Editing a minibinder against a THAP4-like beta-barrel protein

The target is a THAP4-like heme-binding beta-barrel domain-containing protein from Eurotiales, possibly just one domain of it.

Target sequence: MAPLGDTSIRNLSGTWEMDKTRSTDLDAVFKLQGVGWLTRKAVAASTATLRISQGPETDSDGLSTVPAEWMVLEPALTGGLKGVPEKRSLTWTETEHNDTLFGRVIILSHYISGEKLSDGRVRPLVELQSKLIGPDAISMLTEAVTMEQNVDGGAETVEKAFMHDFVRSVDGGWTAEQIWAVEVIDGEKLLTRRVVVLKGSSIESARVFYRLK

Starting binder sequence: QIDFHYGGDPKEEARFLRQLARALRQELKEAEEEGGSSEKIEDIEEVIEALEEGIKYLEEAIDDDDDDDDQ

The predicted pose of the binder on its target:
């Protein structure tokens, strides 16, 4: 059984397996992102994993700079098909990535704070980049979530409670906006992604859930 | 019904589909060893079959180009 005691959005290191039972069927989202039919079928039939490492660099000694926060995402399917590792800076600066499924993308990513609500849930304090996506998509992306009780000592603002991504396809005409969290669901800590993909007037959304292996 | 993933290069698409098929065969093996549901096993087998058809289609297109080159 994987240790979950210290797991938070700032400490995701390890291998995460997609929970296909809880997750939205990703076919419509992938189709809007330009993924071909056979590839969508094969991925849907597979067990997807995501190996994560992250940290701040610890090399700011003597330079008076704040260490840059970073994350590396290593997607894979069972049987050893590995995607191109995605390296990202969590500084809201553009990073280019050539993704195995989605092609060339420009990624903006950073941690964001959350606001603790009276019922104990935490909602992301986010400025969404996608425009005109409608109230249902906004509500889904910004949904308050249940987190472990010891996050940030009971403060009303929970620092770095979520990760916020905005991804733009270089050639595909779509954007994907995501909110990542470590949520408590059915007594279990899960890594979650709430995703809205926009292409022209088309909008598709998904909730994706991962378990630590 | 073959959608190209890599800009219409059938050699690269066939290579990618073969990698997917290999991954799914491993998934099938593990599902059978763990006593996975017959529905899951049948779903995986159906997708493998579709991948093999797509690969065959692409390989025939590749072979036609190679034969036409005749050098």
């Amino acid at each position: 059984m994987a240790p979950l005691g210290d797991t938070s959005i700032r400490n995701l290191s390890g291998t995460w397996e997609m929970d296909k039972t809880r997750s939205t069927d990703l076919d419509a989202v992938f189709k809007l992102q330009g993924v071909g039919w056979l590839t969508r079928k094969a991925v849907a039939a597979s067990t997807a994993t995501l190996r994560i490492s992250q940290g701040p660099e610890t090399d700011s000694d003597g330079l008076s700079t704040v260490p840059a926060e970073w994350m590396v995402l290593e997607p894979a399917l069972t049987g050893g098909l590995k995607g191109v590792p995605e390296k990202r800076s969590l500084t809201w600066t553009e990073t280019e990535h050539n993704d195995t499924l989605f092609g060339r993308v420009i990624i903006l990513s950073h941690y964001i704070s959350g606001e603790k609500l009276s019922d104990g849930r935490v909602r992301p304090l986010v400025e969404l980049q996608s425009k005109l996506i409608g109230p249902d998509a906004i509500s889904m992306l910004t949904e308050a979530v249940t987190m472990e009780q010891n996050v940030d000592g009971g403060a009303e603002t929970v620092e770095k409670a979520f990760m916020h991504d905005f991804v733009r396809s270089v050639d595909g005409g779509w954007t994907a906006e995501q909110i990542w969290a470590v949520e408590v669901i059915d007594g279990e800590k899960l890594l979650t992604r709430r995703v809205v993909v926009l292409k022209g007037s088309s909008i598709e959304s998904a909730r994706v859930f991962y378990r630590l292996k | 019904q073959i959608d190209f993933h890599y800009g219409g290069d059938p050699k690269e698409e066939a290579r990618f589909l073969r990698q997917l098929a290999r991954a799914l065969r491993q998934e099938l093996k593990e599902a059978e060893e763990e006593g996975g549901s017959s529905e899951k096993i049948e779903d995986i087998e159906e997708v493998i079959e579709a991948l093999e058809e797509g690969i065959k289609y692409l390989e025939e297109a590749i072979d036609d180009d190679d034969d036409d080159d005749d050098q």

All structures and changes in binding here are computed predictions, not laboratory measurements.

Once Gly7→Arg and Ala50→Asp are in the binder sequence, predicted affinity is much higher than at the start. Position 7, in a loop, makes no lasting target contact as either residue. In the second helix, Ala50 only grazes target Trp37 and Leu38, whereas Asp50 forms a salt bridge with target Lys41. That charge pair is the likeliest source of the gain, though neither edit is tested alone. Binder Glu27 also trades packing on target Thr78 for a hydrogen bond to the target Thr47 backbone. Both edits are carried forward.

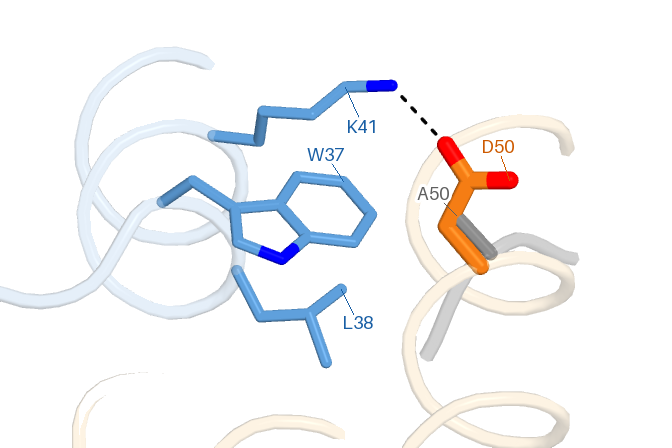
Ala50→Asp beside target Trp37, Leu38 and Lys41, with the old side chain gray, the new one orange and target residues blue. These views use one predicted model apiece and draw its polar contacts as dashes; some don't hold up in repeat predictions, and the text doesn't count them.

Bearing the Asp3→Phe and Phe4→Tyr substitutions, the binder is predicted to bind about as strongly as the best design so far. In this loop, the backbone hydrogen bond from Asp3 to target Trp37 disappears, while Tyr4 gains packing against target Val35 and Gly36. Binder Glu27 also loses its bond to the target Thr47 side chain. The changes may cancel or simply matter little. Neither edit is kept.

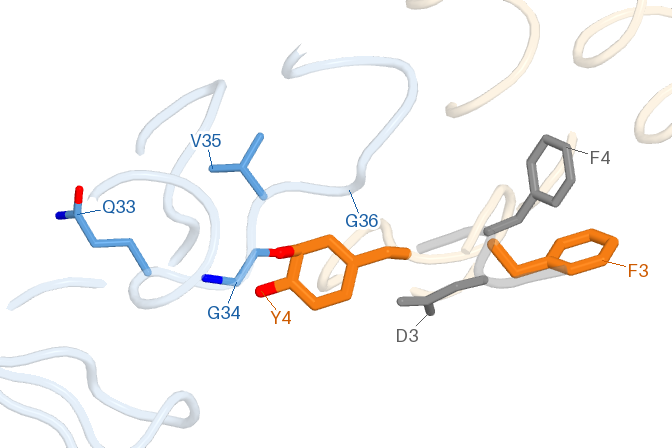
Asp3→Phe and Phe4→Tyr near target Val35 and Gly36, with the old binder laid onto the new pose.

Once Glu27→Asn is made, the binder is expected to grip the target more loosely than the best design so far does. From the first helix, Glu27 packs on target Ser46 and hydrogen bonds to target Thr47 and Thr78. The shorter, neutral Asn27 engages only target Thr78 and Gly79, and the pose shifts. Glutamate's reach and charge seem better suited to the hydroxyl and backbone groups around target Thr47, and it stays.

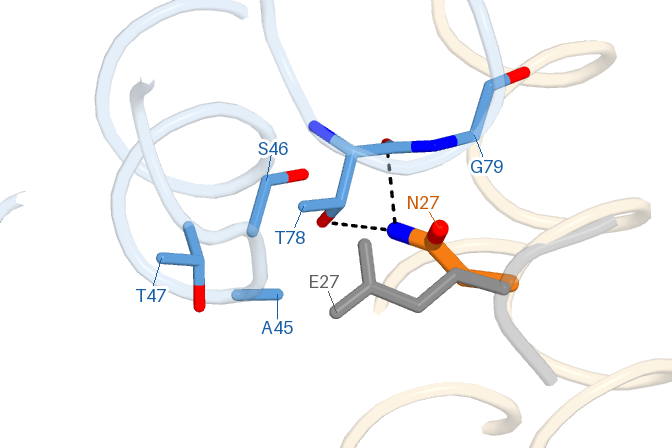
Glu27→Asn among target Ser46, Thr47, Thr78 and Gly79.

With Glu27→Asp and Val47→Ile in the sequence, computed affinity is far lower. No reliable binding arrangement emerges, so the new contacts are unknown. Aspartate keeps the charge but may fall short of target Thr47. Isoleucine adds bulk where Val47, in the second helix, already lies against target Lys41, Ala42 and Ala45. Either could be responsible, and both are dropped.

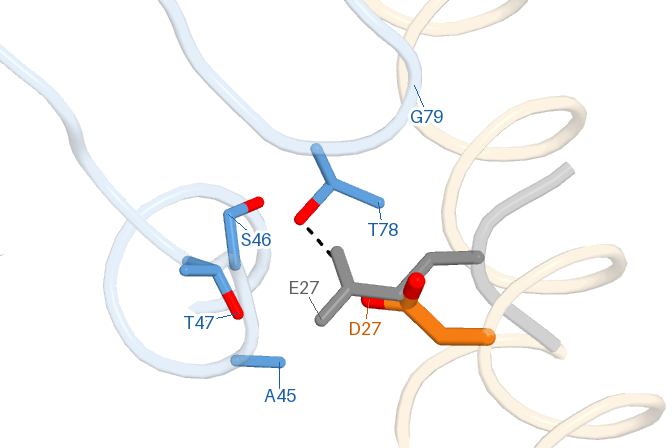
Glu27→Asp near target Ser46, Thr47 and Thr78.

Carrying Glu27→Ile and Leu51→Trp, the binder is predicted to bind much less strongly, and its placement on the target is uncertain. An isoleucine side chain cannot make the hydrogen bonds of Glu27. Tryptophan is far larger than Leu51, which packs from the second helix onto target Leu38 and Ala42. The two effects cannot be separated, and the candidate is set aside.

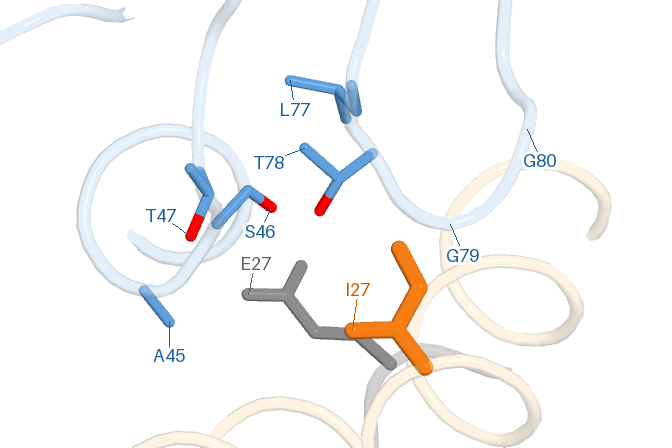
Glu27→Ile near target Ser46, Thr47 and Thr78, with the variant laid onto the earlier design's pose.

Once Phe16→Leu and Leu24→Tyr are made in the first helix, the modelled grip is far looser than that of the best design so far. Phe16 packs on target Thr39 and Thr100, but Leu16 reaches only the former. Tyr24 replaces leucine's packing on target Ala42 with hydrogen bonds to the backbone of target Ala42 and Ser46. Meanwhile binder Leu20 comes off target Ala42, and binder Glu27 loses target Thr47. The large ring may be prying its neighbors away, although the smaller residue at 16 could share the blame. Neither edit stays.

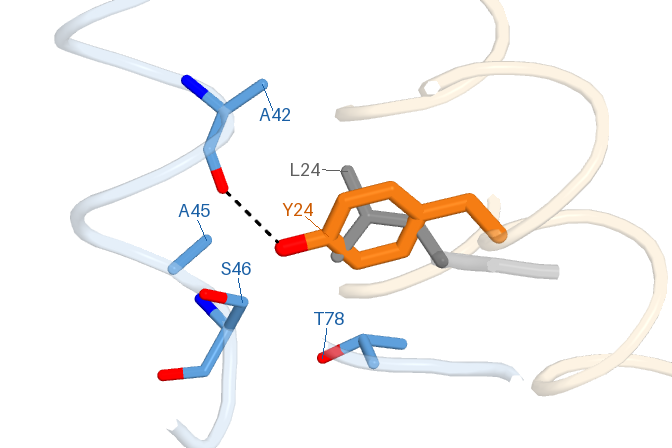
Leu24→Tyr beside target Ala42, Ala45, Ser46 and Thr78.

Once Leu51→Phe is in the sequence, predicted affinity falls sharply, and the complex can no longer be modelled with confidence. This edit stands alone, so the loss belongs to position 51. Leucine's branched side chain fits against target Leu38 and Ala42, where a broad, rigid ring probably lacks room. The tryptophan candidate agrees with that reading. Leu51 remains.

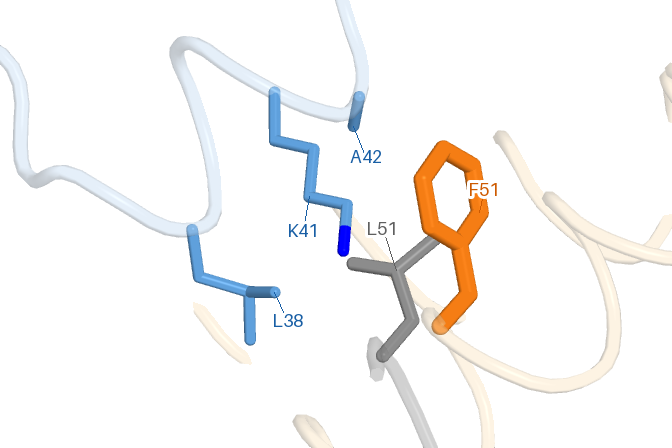
Leu51→Phe beside target Leu38, Lys41 and Ala42.

Bearing Asp3→Phe and Phe4→Ala, the binder is expected to bind the target less strongly. The backbone bond from position 3 to target Trp37 is lost again, and this time neither new residue holds a target contact. Binder Leu20 also moves from target Thr39 toward Leu77. Since Phe3 was tolerated alongside Tyr4, removing the ring at position 4 may be what hurts, perhaps indirectly. The edits are discarded.

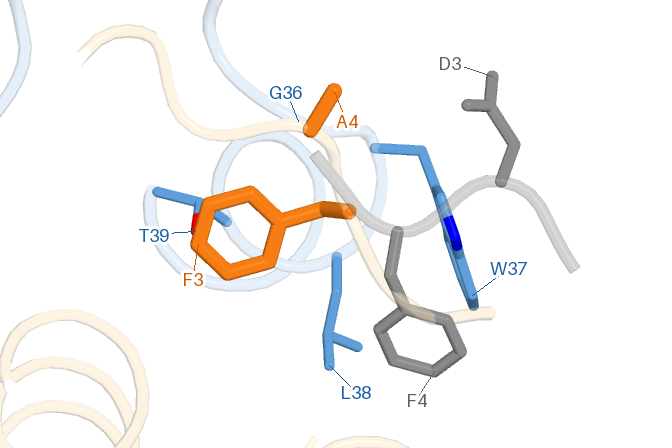
Asp3→Phe and Phe4→Ala near target Gly36, Trp37 and Leu38, with the old binder laid onto the new pose.

Once Phe4→Tyr and Leu24→Val are made, the binder is predicted to grip more tightly than the best design so far does. Tyr4 packs on target Leu38, which Phe4 did not steadily touch. Val24 keeps target Ala42 but gives up leucine's contacts with target Ala45 and Ser46. Binder Ala23 moves from target Gly79 to Leu77, and binder Glu27 loses its bond to target Thr78. A compact residue at 24 may let the helices sit together better, consistent with the tyrosine result there, but the credit cannot be divided. Both edits are carried forward.

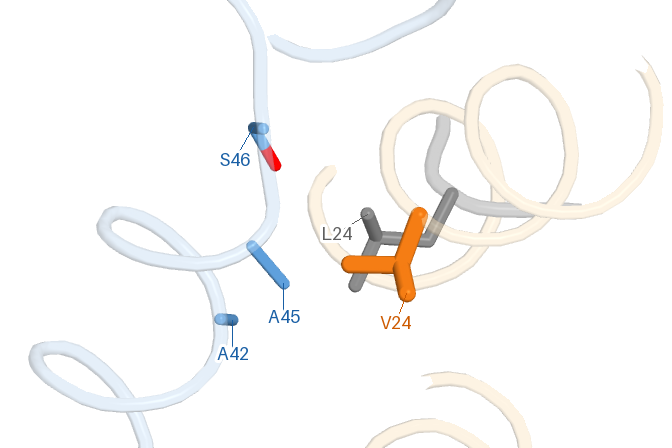
Leu24→Val beside target Ala42, Ala45 and Ser46.

With Leu17→Ala and Leu20→Ile in the first helix, computed affinity is lower. Ala17 still touches target Leu38, but offers less nonpolar surface. Ile20 keeps target Ala42 and Leu81 while exchanging target Thr39 for Leu77, and the binder sits differently. Reduced burial at 17, or branching close to the backbone at 20, could explain the loss. Both leucines stay.

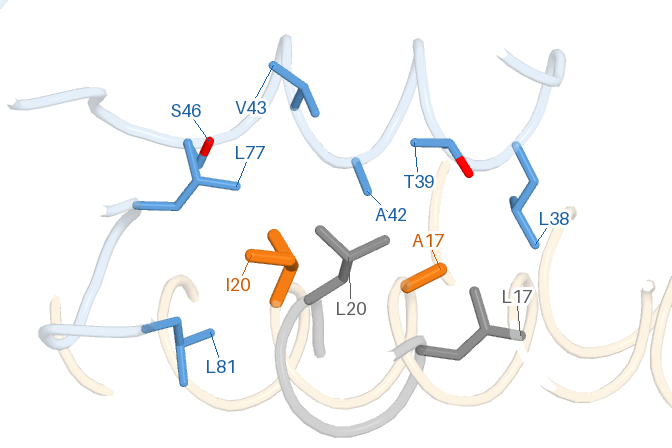
Leu17→Ala and Leu20→Ile among target Leu38, Thr39, Ala42, Leu77 and Leu81.

Carrying Phe16→Leu and Leu51→Phe, the binder is predicted to bind far less strongly, with no dependable model of the complex. Phe16 had spanned target Thr39, Leu81 and Thr100, and Leu51 had rested on target Leu38 and Ala42. Phe51 alone already produced such a drop, so this candidate says little about Leu16 except that it offers no rescue. It is not kept.

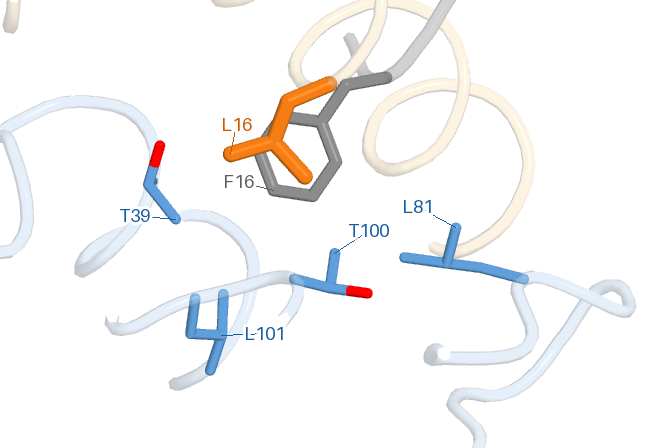
Phe16→Leu near target Thr39, Leu81, Thr100 and Leu101.

Once Leu17→Phe and Gln19→Phe are made, the expected grip is looser than that of the best design so far. Phe17 packs on target Leu38 as leucine did, and Phe19 extends glutamine's contact with target Leu81 to Lys82. Binder Gln26 and Glu27 pick up target Thr78, while binder Tyr4 leaves target Leu38. The contacts give no clear reason for the decline. Both edits are dropped.

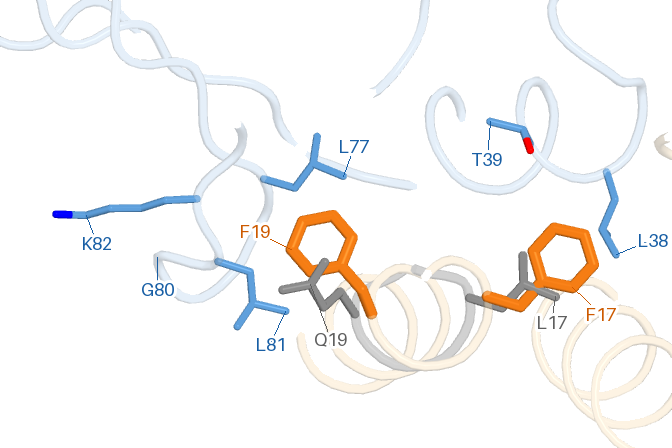
Leu17→Phe and Gln19→Phe near target Leu38, Leu81 and Lys82.

Once Glu27→Asp and Asp50→Asn are in the sequence, predicted affinity is much lower, and the binding mode is unresolved. Two polar anchors change together: the side chain bonded to target Thr47 is shortened, and the partner of target Lys41 loses its charge. Asp27 appeared in an earlier steep loss too, so the cost of Asn50 itself is unknown. The original pair remains.

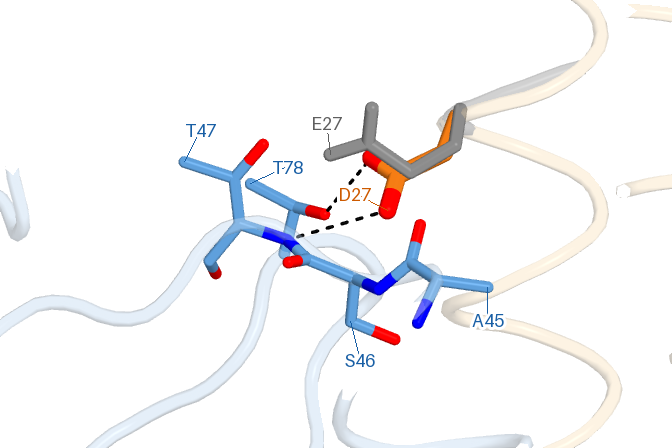
Glu27→Asp near target Ser46, Thr47 and Thr78.

Bearing the Leu17→Tyr substitution, the binder is predicted to bind the target more strongly. Tyr17 packs on target Leu38, as leucine did, and binder Tyr4 loses that same contact. The gain belongs to this edit, but the contacts do not explain it. The ring may cover the target leucine more fully while its hydroxyl tolerates water. If the ring is what helps, Phe19 may have masked that benefit in the Phe17 candidate. Tyr17 is carried forward.

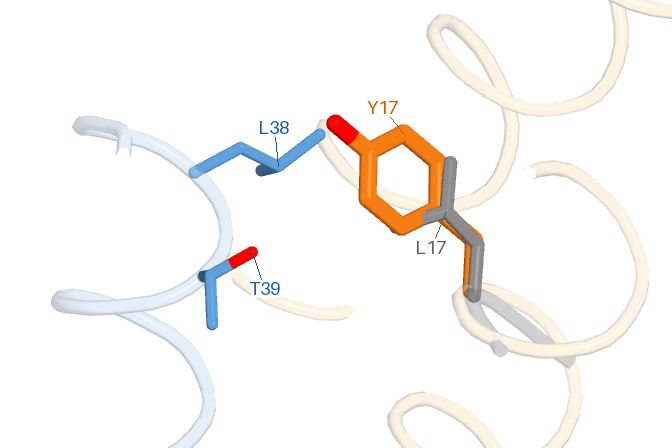
Leu17→Tyr beside target Leu38 and Thr39.

Once Asp3→Ile and Lys40→Arg are made, the binder is expected to grip about as tightly as the best design so far does. Neither loop position 3 nor second-helix position 40 has a persistent target contact before or after, which probably accounts for the indifference. Binder Gln26 gains target Thr78, while binder Glu27 loses target Ser46 and the Thr47 backbone, with no evident net cost. The edits are not kept.

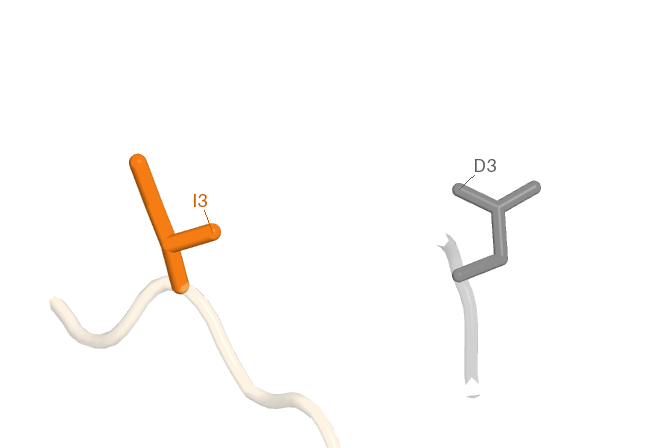
Asp3→Ile, with the old binder laid onto the new pose and no target residue close enough to draw.

With Leu20→Ile and Val47→Ala in the sequence, computed affinity is far lower, and no trustworthy placement is found. Leu20 had packed on target Thr39 and Ala42, and Val47 on target Lys41 and Ala42. Reshaping one and shrinking the other plausibly spoils the fit around that shared alanine from both binder helices. Neither edit is isolated, and both are discarded.

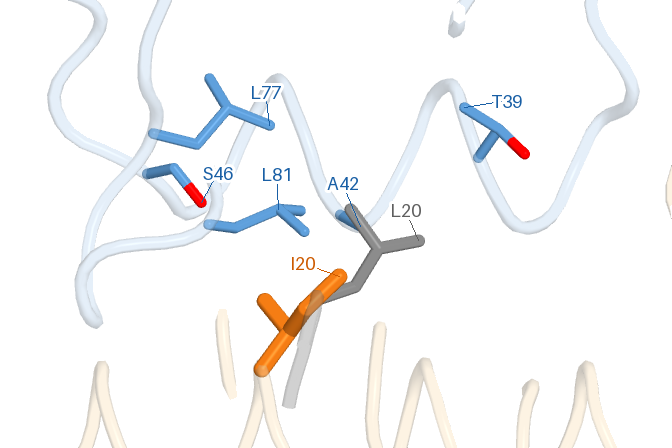
Leu20→Ile near target Thr39, Ala42, Leu77 and Leu81.

Bearing Tyr6→Asp, the binder is predicted to bind with essentially unchanged strength. This loop position has no steady target contact as either residue, so exchanging a ring for a negative charge appears to matter little. Tyr6 stays.

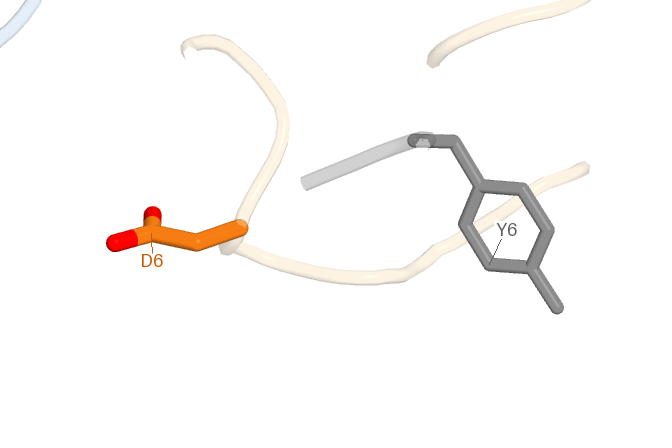
Tyr6→Asp, with the old binder laid onto the new pose and no target residue close enough to draw.

The best design overall is the Leu17→Tyr candidate, which also carries Phe4→Tyr, Gly7→Arg, Leu24→Val and Ala50→Asp. Its interface is modelled with confidence, and it is predicted to bind far more strongly than the starting binder.

Final binder sequence: QIDYHYRGDPKEEARFYRQLARAVRQELKEAEEEGGSSEKIEDIEEVIEDLEEGIKYLEEAIDDDDDDDDQ

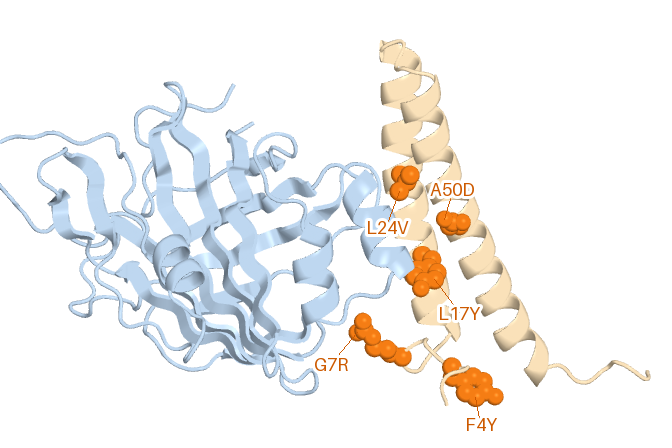
The whole final complex, with the target pale blue, the binder pale orange and side chains that differ from the start as orange spheres.

The predictions favor two binder helices fitted closely against the target helix that bears Leu38 and Ala42. Binder Leu20, Val24, Val47 and Leu51 all meet target Ala42, and modest aliphatic side chains seem to suit these positions. Aromatic residues are favored at binder position 17, where tyrosine covers target Leu38, and more tentatively at 16, where phenylalanine spans target Thr39, Leu81, Thr100 and Leu101.

Around that packing, the predictions favor two acidic side chains on the binder: Asp50 paired with target Lys41, and the longer Glu27 reaching target Ser46 and Thr47. Binder positions 6 and 40 appear tolerant, as does position 3 when a ring remains at 4.

The clearest things to avoid are a ring at binder position 51 and a shorter, neutral residue at 27. Aspartate or isoleucine at 27, tyrosine at 24, leucine at 16, isoleucine at 20 and resizing Val47 are also disfavored, though each is seen only alongside another edit. Added contacts do not reliably raise predicted affinity, and the predictions favor keeping the close helical fit together with its polar anchors.